# Fitting an antibody Fv to a winged helix-turn-helix protein

A surface that mixes exposed hydrophobic side chains with charges of both signs asks a binder to cover the former without stranding the latter. That was the problem posed by this helix-and-loop site on a winged helix-turn-helix domain-containing protein from Deinococcus. All structures and outcomes here were computed, and none was confirmed by experiment.

Target: MSLPGGFTLQFLRREVTDPAGAALPLTPREFGLLEGFALQPERASSREELISRIWAGQPEVDSRVVDVYVGNLRRKLGEGVIVTVRGYGYRLGERGA

Starting Fv: VH: EVQLVESGGGLVQPGGSLRLSCAASGFTLSNAWMHWVRQSPGKGLEWVARINPSDGDTRYADSVKGRFTISADTSKNTAYLQMNSLRAEDTAIYYCSREDDDSILAFAYWGQGTLVTVSS VL: DIQMTQSPILLSASVGDRVTITCRASQDVLPFVAWYQQRTNGSPRLLIYSGDELHSGVPSRFSGSRSGTDFTLTISSLQPEDIADYYCQQGFFAKTTFGAGTKVEIK

A model of the two together, with the target as the first chain:
């Protein structure tokens, strides 16, 4: 699946490759967050929904932990990879951003 | 420069009420996550409550839930802690605090604190 | 609730000494631990966040490290102005919690 900035998400290999085809190291939770967005690319998700998806069984985890992981993805994949939906949460960025 | 100034502390009897204020300057309150943290000799530092003034999201420690209410008035750049049904164990110095955008989940800015004493 | 077990409770050291304070989380809190300094009659001051990130304006003699659920604050060369109480704090869970504190004094 193509991502903003020329990156490619490889669902079956569970990796992301940069525009040159080299593997980009993501932690399991960073990959899981990105995968969740990519499976529903037009869906905006709240922080609480993302916590429930990624930290199932730990509902007391601070929902703002998501903001840290979104920041990690933006540093690794570029600012356009995840879009902030103000007052709600996040969604996947548009390809070509 | 970021500054936080607490006020409204004082002596109150058990079962009484107080409202604490946190006057903010050097930033717009609606852009920040605001907290109350208290400190007592018996319990040390204890987080009390938080608010995101932009959407009104709030959370409370179990020890104060149902008795305390955090709020914000963005037109006055001020956060509040309404404390009802006060108990002796609520005696503490109450700080307001702000997270920084770069140090998320940590308390980067603190006021000087205001003393609340709950005693007969 | 997550317990943050801080040790030692009291630390006496000489100027120039390397000082370490340890904080153990009762559950995995990932790197989301912060360290604070509080001088007598002062408010807490953020030193370290996210386990090892130095907060702006904090002297470089302060550093943080993590090994699993064990977090360490190090002062590489203790200065007289470092006499204070030190606290750890976890921010991974929404009900954030603090350690009981460590008093650092000059012997």
């Amino acid at each position: 699946m193509s991502l903003p900035g020329g990156f490619t998400l490889q669902f079956l290999r569970r990796e992301v490759t940069d525009p040159a085809g080299a593997a980009l190291p993501l932690t399991p939770r960073e990959f899981g967050l990105l995968e969740g967005f990519a499976l529903q690319p037009e869906r905006a998700s709240s922080r609480e929904e993302l916590i429930s998806r990624i930290w199932a069984g730990q509902p007391e985890v601070d929902s703002r932990v998501v903001d840290v992981y979104v920041g990690n993805l933006r540093r690794k994949l570029g600012e356009g990879v995840i879009v902030t939906v103000r007052g709600y949460g996040y969604r996947l960025g548009e390809r070509g951003a | 420069e970021v500054q936080l100034v607490e006020s409204g502390g004082g002596l109150v009897q058990p079962g009484g009420s107080l409202r604490l204020s946190c006057a903010a300057s050097g930033f717009t309150l609606s852009n920040a996550w605001m907290h109350w943290v208290r400190q007592s000799p018996g319990k040390g530092l204890e987080w009390v409550a938080r608010i995101n003034p932009s959407d009104g999201d709030t959370r409370y420690a179990d020890s104060v839930k149902g008795r305390f209410t955090i709020s914000a008035d963005t037109s006055k750049n001020t956060a509040y802690l309404q404390m009802n049904s006060l108990r002796a164990e609520d005696t503490a110095i109450y700080y307001c605090s702000r997270e920084d955008d770069d140090s998320i989940l940590a308390f980067a800015y603190w006021g000087q604190g205001t003393l609340v004493t709950v005693s007969s | 609730d997550i317990q943050m077990t801080q040790s030692p409770i009291l630390l006496s050291a000489s100027v120039g000494d390397r000082v370490t304070i340890t904080c153990r989380a009762s559950q995995d809190v990932l790197p989301f631990v912060a360290w604070y300094q509080q001088r007598t009659n002062g408010s807490p001051r953020l030193l370290i966040y996210s386990g090892d990130e130095l907060h702006s304006g904090v002297p470089s003699r302060f550093s943080g490290s993590r090994s699993g659920t064990d977090f360490t604050l190090t002062i590489s060369s203790l200065q007289p102005e470092d006499i204070a109480d030190y606290y750890c704090q976890q921010g991974f869970f929404a009900k954030t919690t603090f350690g009981a504190g460590t008093k650092v004094e000059i012997k």

Numbering is sequential along each chain. Binder residues are marked VH or VL, and unmarked ones belong to the target.

In the starting model, VH Trp33 lay against Arg64, which formed a salt bridge with VH Glu99, while VH Arg50 paired with Asp62. VH Ile104 covered Val68, and VH Leu105 rested on Asp62, Arg64 and Val65. VL Phe32 met the same helix, and CDR-L3 followed the target loop from Glu60 to Asp62. This Fv was the first working design, the one to beat.

## 1. VH Glu99→Lys, VL Leu30→Gly and VL Phe92→Leu

Together, these mutations left predicted target engagement comparable to that of the working design, which was retained. The charge reversal in CDR-H3 exchanged a salt bridge to Arg64 for one to Asp62, and VH Arg50 lost its own bridge to that aspartate. VL Gly30 gave up glancing contacts with Arg29, Trp55 and Tyr69, whereas VL Leu92 preserved the packing on Trp55, Val61 and Val65. With VH Arg59 newly against Glu60, gains and losses may have cancelled.

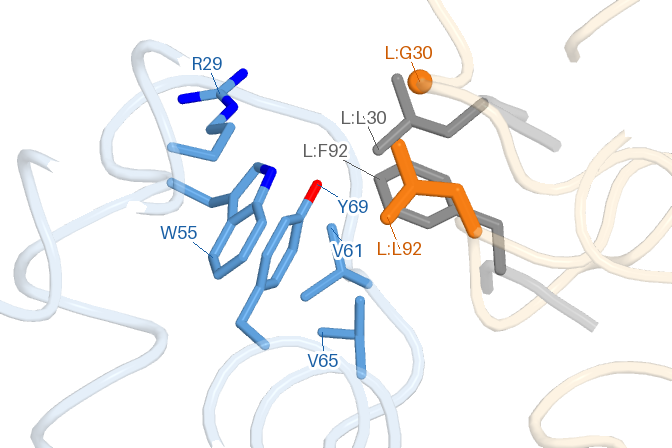
VL Phe92→Leu and VL Leu30→Gly, with old side chains gray, new ones orange, and target Arg29, Trp55, Val61, Val65 and Tyr69 blue. Throughout, dashed lines are the polar contacts of just the one model drawn; a bond that most other predictions lack is treated as absent in the text.

## 2. VL Phe93→Trp

In terms of predicted binding, VL Phe93→Trp was a step backward. The phenylalanine, in CDR-L3, had lain across Glu60 and Val61. An indole may have been too bulky there, but the mutant could not be placed reliably on the target.

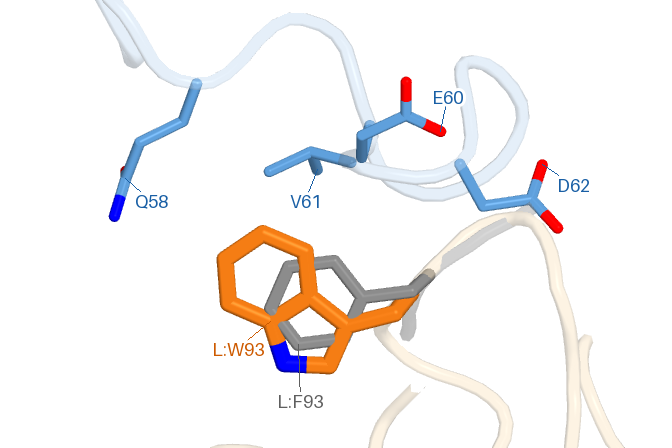
VL Phe93→Trp beside target Gln58, Glu60, Val61 and Asp62.

## 3. VL Phe93→Ser

The Fv with VL Phe93→Ser was expected to bind less avidly than the working design. Serine is too small to cover Glu60 and Val61 as the ring had, which plausibly mattered in this background, although no dependable complex emerged to show it.

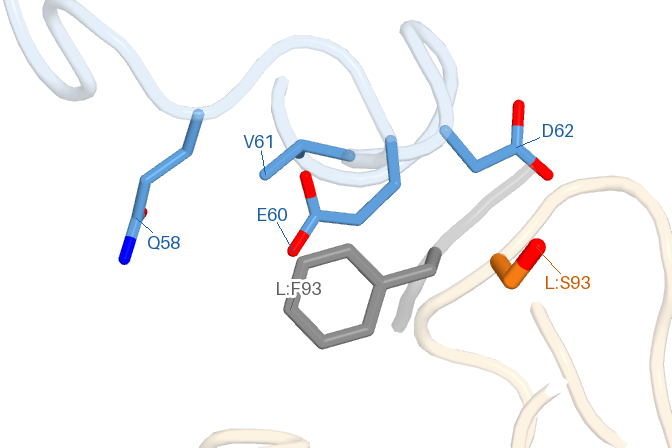
VL Phe93→Ser at the target loop bearing Glu60, Val61 and Asp62.

## 4. VL Phe32→His

The modelled effect of VL Phe32→His was reduced engagement. This CDR-L1 phenylalanine had sat on a hydrophobic helical patch formed by Val65, Val68 and Tyr69. The histidine's position was uncertain, but a smaller, more polar ring would presumably cover that patch less well and cost more to desolvate.

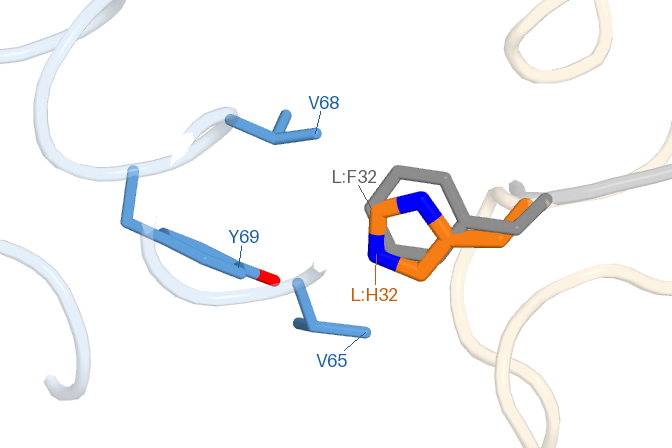
VL Phe32→His with target Val65, Val68 and Tyr69.

## 5. VL Phe92→Ile and VL Phe93→Ile

For computed binding, the paired isoleucines were a setback. The original rings had together covered Trp55, Glu60, Val61 and Val65, and VL Phe92 had shared a backbone hydrogen bond with Asp62. Adjacent β-branched residues might have shortened the loop's reach or strained its backbone; without a trustworthy pose, that remained conjecture.

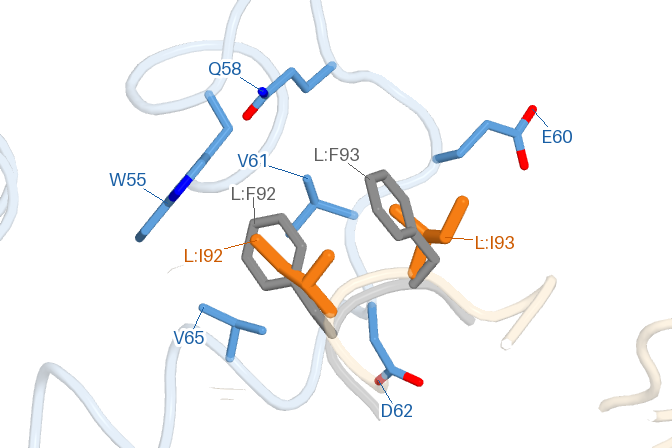
VL Phe92→Ile and VL Phe93→Ile near target Trp55, Glu60, Val61, Asp62 and Val65.

## 6. VL Leu30→Arg, VL Phe32→Thr and VL Phe92→Leu

This mutant was predicted to bind less tightly than the working design, and its contacts were unresolved. VL Leu92 had been accommodated in the first mutant, so suspicion fell on CDR-L1. Threonine removed the ring over Val65, Val68 and Tyr69, and arginine may have brought a like charge toward Arg29.

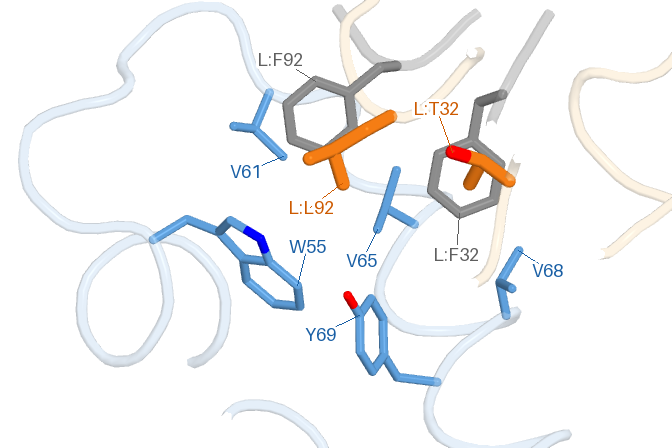
VL Phe92→Leu and VL Phe32→Thr with target Trp55, Val61, Val65, Val68 and Tyr69.

## 7. VL Phe93→Asn

VL Phe93→Asn lowered predicted engagement relative to the working design. The model gave no clear placement for the amide that replaced the ring on Glu60 and Val61. Since tryptophan and serine had also lost ground, the starting interface seemed to depend on the particular fit of phenylalanine.

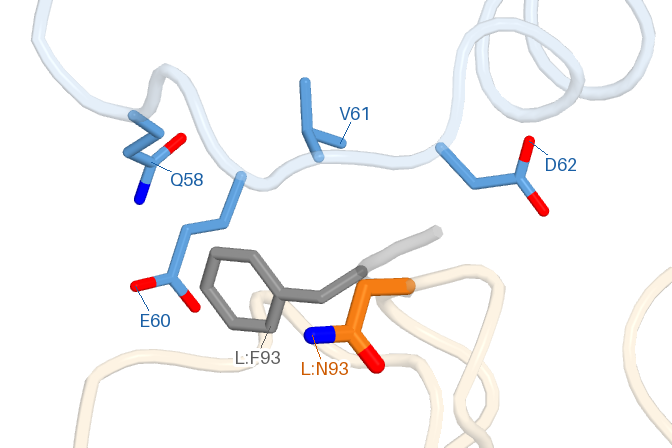
VL Phe93→Asn alongside target Gln58, Glu60, Val61 and Asp62.

## 8. VH Leu105→His, VL Leu30→Tyr and VL Phe32→Trp

In modelled binding, this combination was a step down, leaving the starting Fv as the working design. It put a polar ring where VH Leu105 had fitted against Asp62, Arg64 and Val65, and enlarged both CDR-L1 side chains near Tyr69. Buried polarity or crowding could have been responsible, but the binding mode was too uncertain to distinguish them.

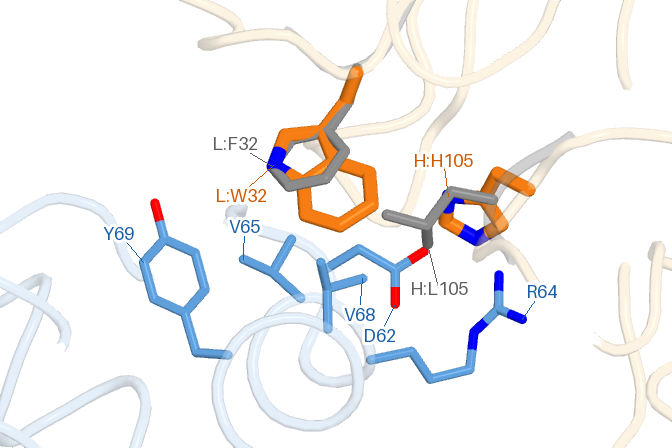
VH Leu105→His and VL Phe32→Trp, laid onto the earlier design's pose, with target Asp62, Arg64, Val65, Val68 and Tyr69.

## 9. VL Leu30→Glu

The Fv with VL Leu30→Glu was expected to bind far more avidly, and it became the working design. Leucine had only grazed Arg29, Trp55 and Tyr69. Glutamate formed a salt bridge with Arg29, accepted hydrogen bonds from Trp55 and Tyr69, and packed against the arginine and tryptophan.

Although this corner of the target is rich in aromatics, its guanidinium, indole NH and phenolic hydroxyl are all hydrogen-bond donors. Leucine could satisfy none of them, whereas a carboxylate supplied both acceptors and an opposing charge. That match probably explained so large a gain from a single mutation.

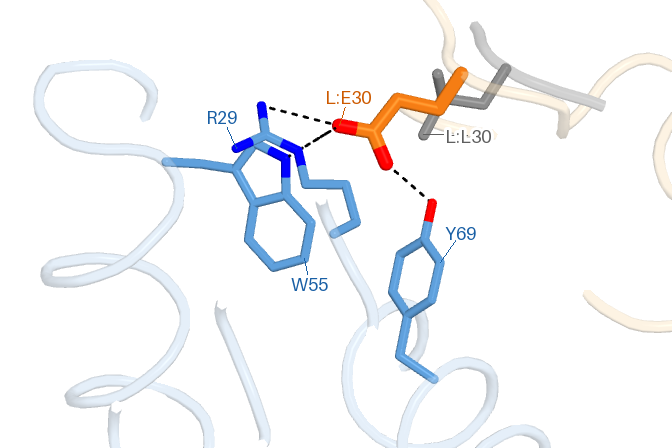
VL Leu30→Glu with target Arg29, Trp55 and Tyr69.

## 10. VH Arg50→Pro, VL Phe32→Tyr and VL Phe92→Leu

These mutations sharply reduced predicted engagement relative to the new working design, and no credible pose remained. VH Arg50, in CDR-H2, had bridged to Asp62 despite lying near the like-charged Arg64. Proline removed that charge and may have distorted the strand, while VL Tyr32 added a hydroxyl at a hydrophobic contact. Their costs could not be separated from each other or from that of VL Leu92.

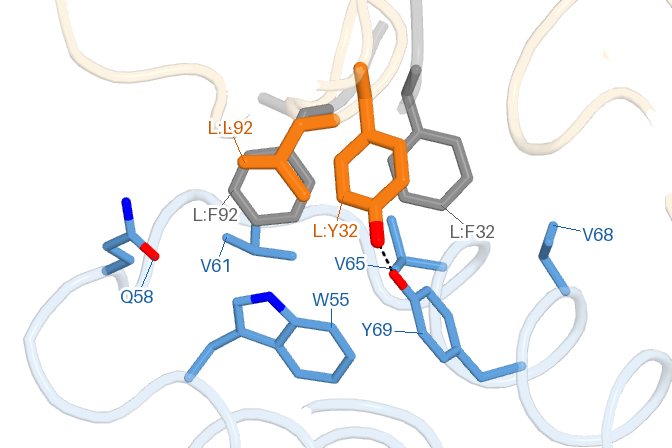
VL Phe92→Leu and VL Phe32→Tyr beside target Trp55, Val61, Val65, Val68 and Tyr69.

## 11. VL Pro31→Arg and VL Ala94→Val

In terms of computed binding, this pair was an improvement, and both mutations were carried forward. VL Val94 kept the backbone hydrogen bond to Glu60 and added packing on Asp62, which alanine lacked in the working design. VL Pro31 had skimmed Tyr69, but its replacement found no lasting partner. VL Glu30 lost its packing on Arg29 and Trp55 while retaining its polar bonds. The valine's extra bulk offered the visible explanation, though removing a proline from CDR-L1 may also have contributed.

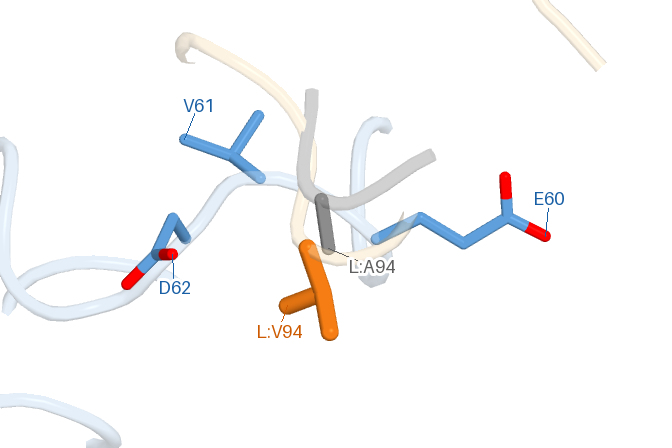
VL Ala94→Val next to target Glu60, Val61 and Asp62.

## 12. VL Arg31→Ile, VL Phe92→Tyr and VL Phe93→Ser

This mutant was predicted to bind more avidly than the working design and took its place. VL Ile31 brushed Val68, Tyr69 and Asn72, where arginine had held nothing. VL Tyr92 kept Val61 and the backbone bond to Asp62 but no longer packed on Trp55 or Val65. VL Ser93 traded the ring's packing for faint contact with Glu60 and Asp62, and VL Val94 lost its backbone bond to Glu60.

These changes, mostly losses, did not explain the gain. The same serine had been unfavorable on its own in the starting Fv, so either its companions compensated or the anchor at VL Glu30 had made the ring dispensable, to name the likeliest readings.

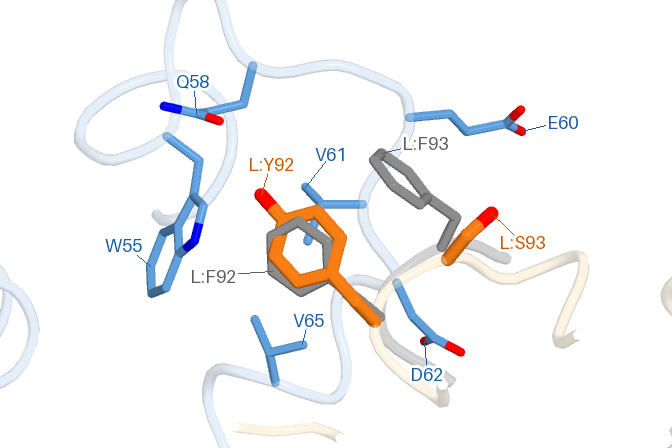
VL Phe92→Tyr and VL Phe93→Ser with target Trp55, Glu60, Val61, Asp62 and Val65.

## 13. VH Asp55→Glu, VH Ile104→Pro and VL Gly51→Ala

Modelled engagement with these mutations was comparable to that of the working design, so they were not kept. The longer VH Glu55 reached Arg47 for a new salt bridge, VH Pro104 covered Val68 as isoleucine had, and VL position 51 stayed clear of the target. The added ion pair brought no evident net benefit, perhaps because peripheral charges are already well solvated.

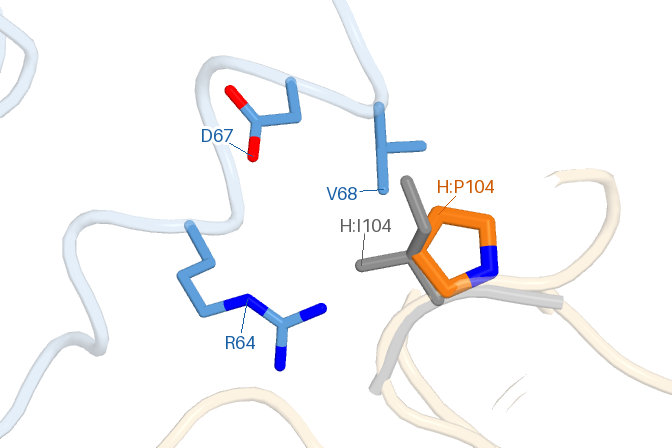
VH Ile104→Pro near target Arg64, Asp67 and Val68.

## 14. VL Glu30→Lys, VL Phe32→Met and VL Ser93→Asp

For predicted binding, this set was a large step backward, with no reliable complex to inspect. The likeliest cause was the lysine, which put a positive donor where glutamate had paired with Arg29 and accepted bonds from Trp55 and Tyr69. However, methionine also removed the ring from the helical patch, and aspartate added negative charge near Glu60 and Asp62.

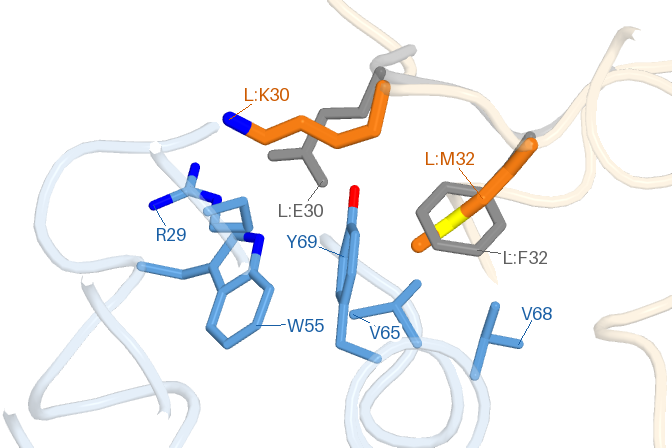
VL Phe32→Met and VL Glu30→Lys, laid onto the earlier design's pose, with target Arg29, Trp55, Val65, Val68 and Tyr69.

## 15. VL Gln27→Asn, VL Tyr92→Phe and VL Ser93→Thr

This Fv was expected to bind about as avidly as the working design, which stayed unchanged. VL Phe92 regained Trp55, VL Thr93 lightly touched the loop from Pro59 to Asp62, and VL position 27 remained out of contact. VL Val94 recovered its backbone bond to Glu60, and VH Ile104 reached Arg64. Why the fuller interface brought no advantage was unclear.

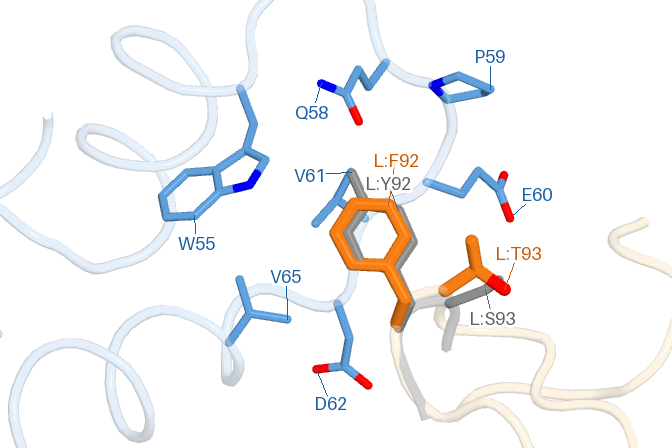
VL Tyr92→Phe and VL Ser93→Thr with target Trp55, Pro59, Glu60, Val61 and Asp62.

## What the target asked of a binder

The best design overall was mutant 12, predicted to bind far better than the start. It carried VL Leu30→Glu, VL Pro31→Ile, VL Phe92→Tyr, VL Phe93→Ser and VL Ala94→Val, with VH unchanged.

Final Fv: VH: EVQLVESGGGLVQPGGSLRLSCAASGFTLSNAWMHWVRQSPGKGLEWVARINPSDGDTRYADSVKGRFTISADTSKNTAYLQMNSLRAEDTAIYYCSREDDDSILAFAYWGQGTLVTVSS VL: DIQMTQSPILLSASVGDRVTITCRASQDVEIFVAWYQQRTNGSPRLLIYSGDELHSGVPSRFSGSRSGTDFTLTISSLQPEDIADYYCQQGYSVKTTFGAGTKVEIK

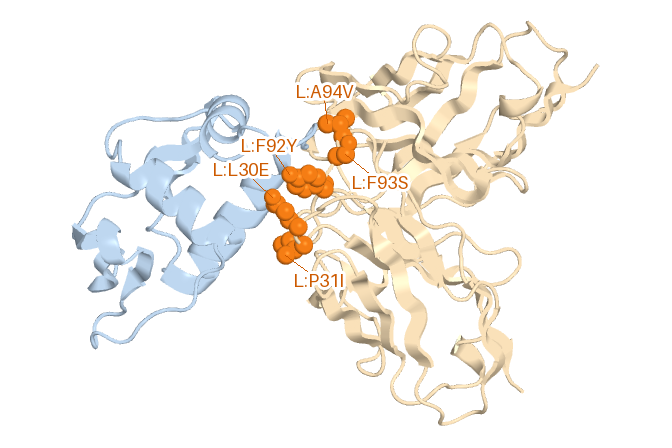
The final complex, with the target pale blue, the binder pale orange and side chains that differ from the start as orange spheres.

Above all, the predictions favored a carboxylate at VL 30, facing Arg29, Trp55 and Tyr69. They also favored phenylalanine at VL 32 over Val65, Val68 and Tyr69: every mutant that replaced it lost ground, though only histidine was tried alone. The best design kept hydrophobic cover from VH Trp33, VH Ile104 and VH Leu105, along with VH Arg50 opposite Asp62 and VH Glu99 opposite Arg64.

Along the target loop, the models accepted phenylalanine or tyrosine at VL 92, lying on Val61 with its backbone bonded to Asp62. Isoleucine at VL 31 and valine at VL 94 were favored as parts of combinations. VL 93 preferred phenylalanine at first but accommodated small polar residues later.

The predictions argued against positive charge at VL 30, polar replacements at VL 32 or VH 105, and proline at VH 50, although most of those warnings came from mutants with several changes.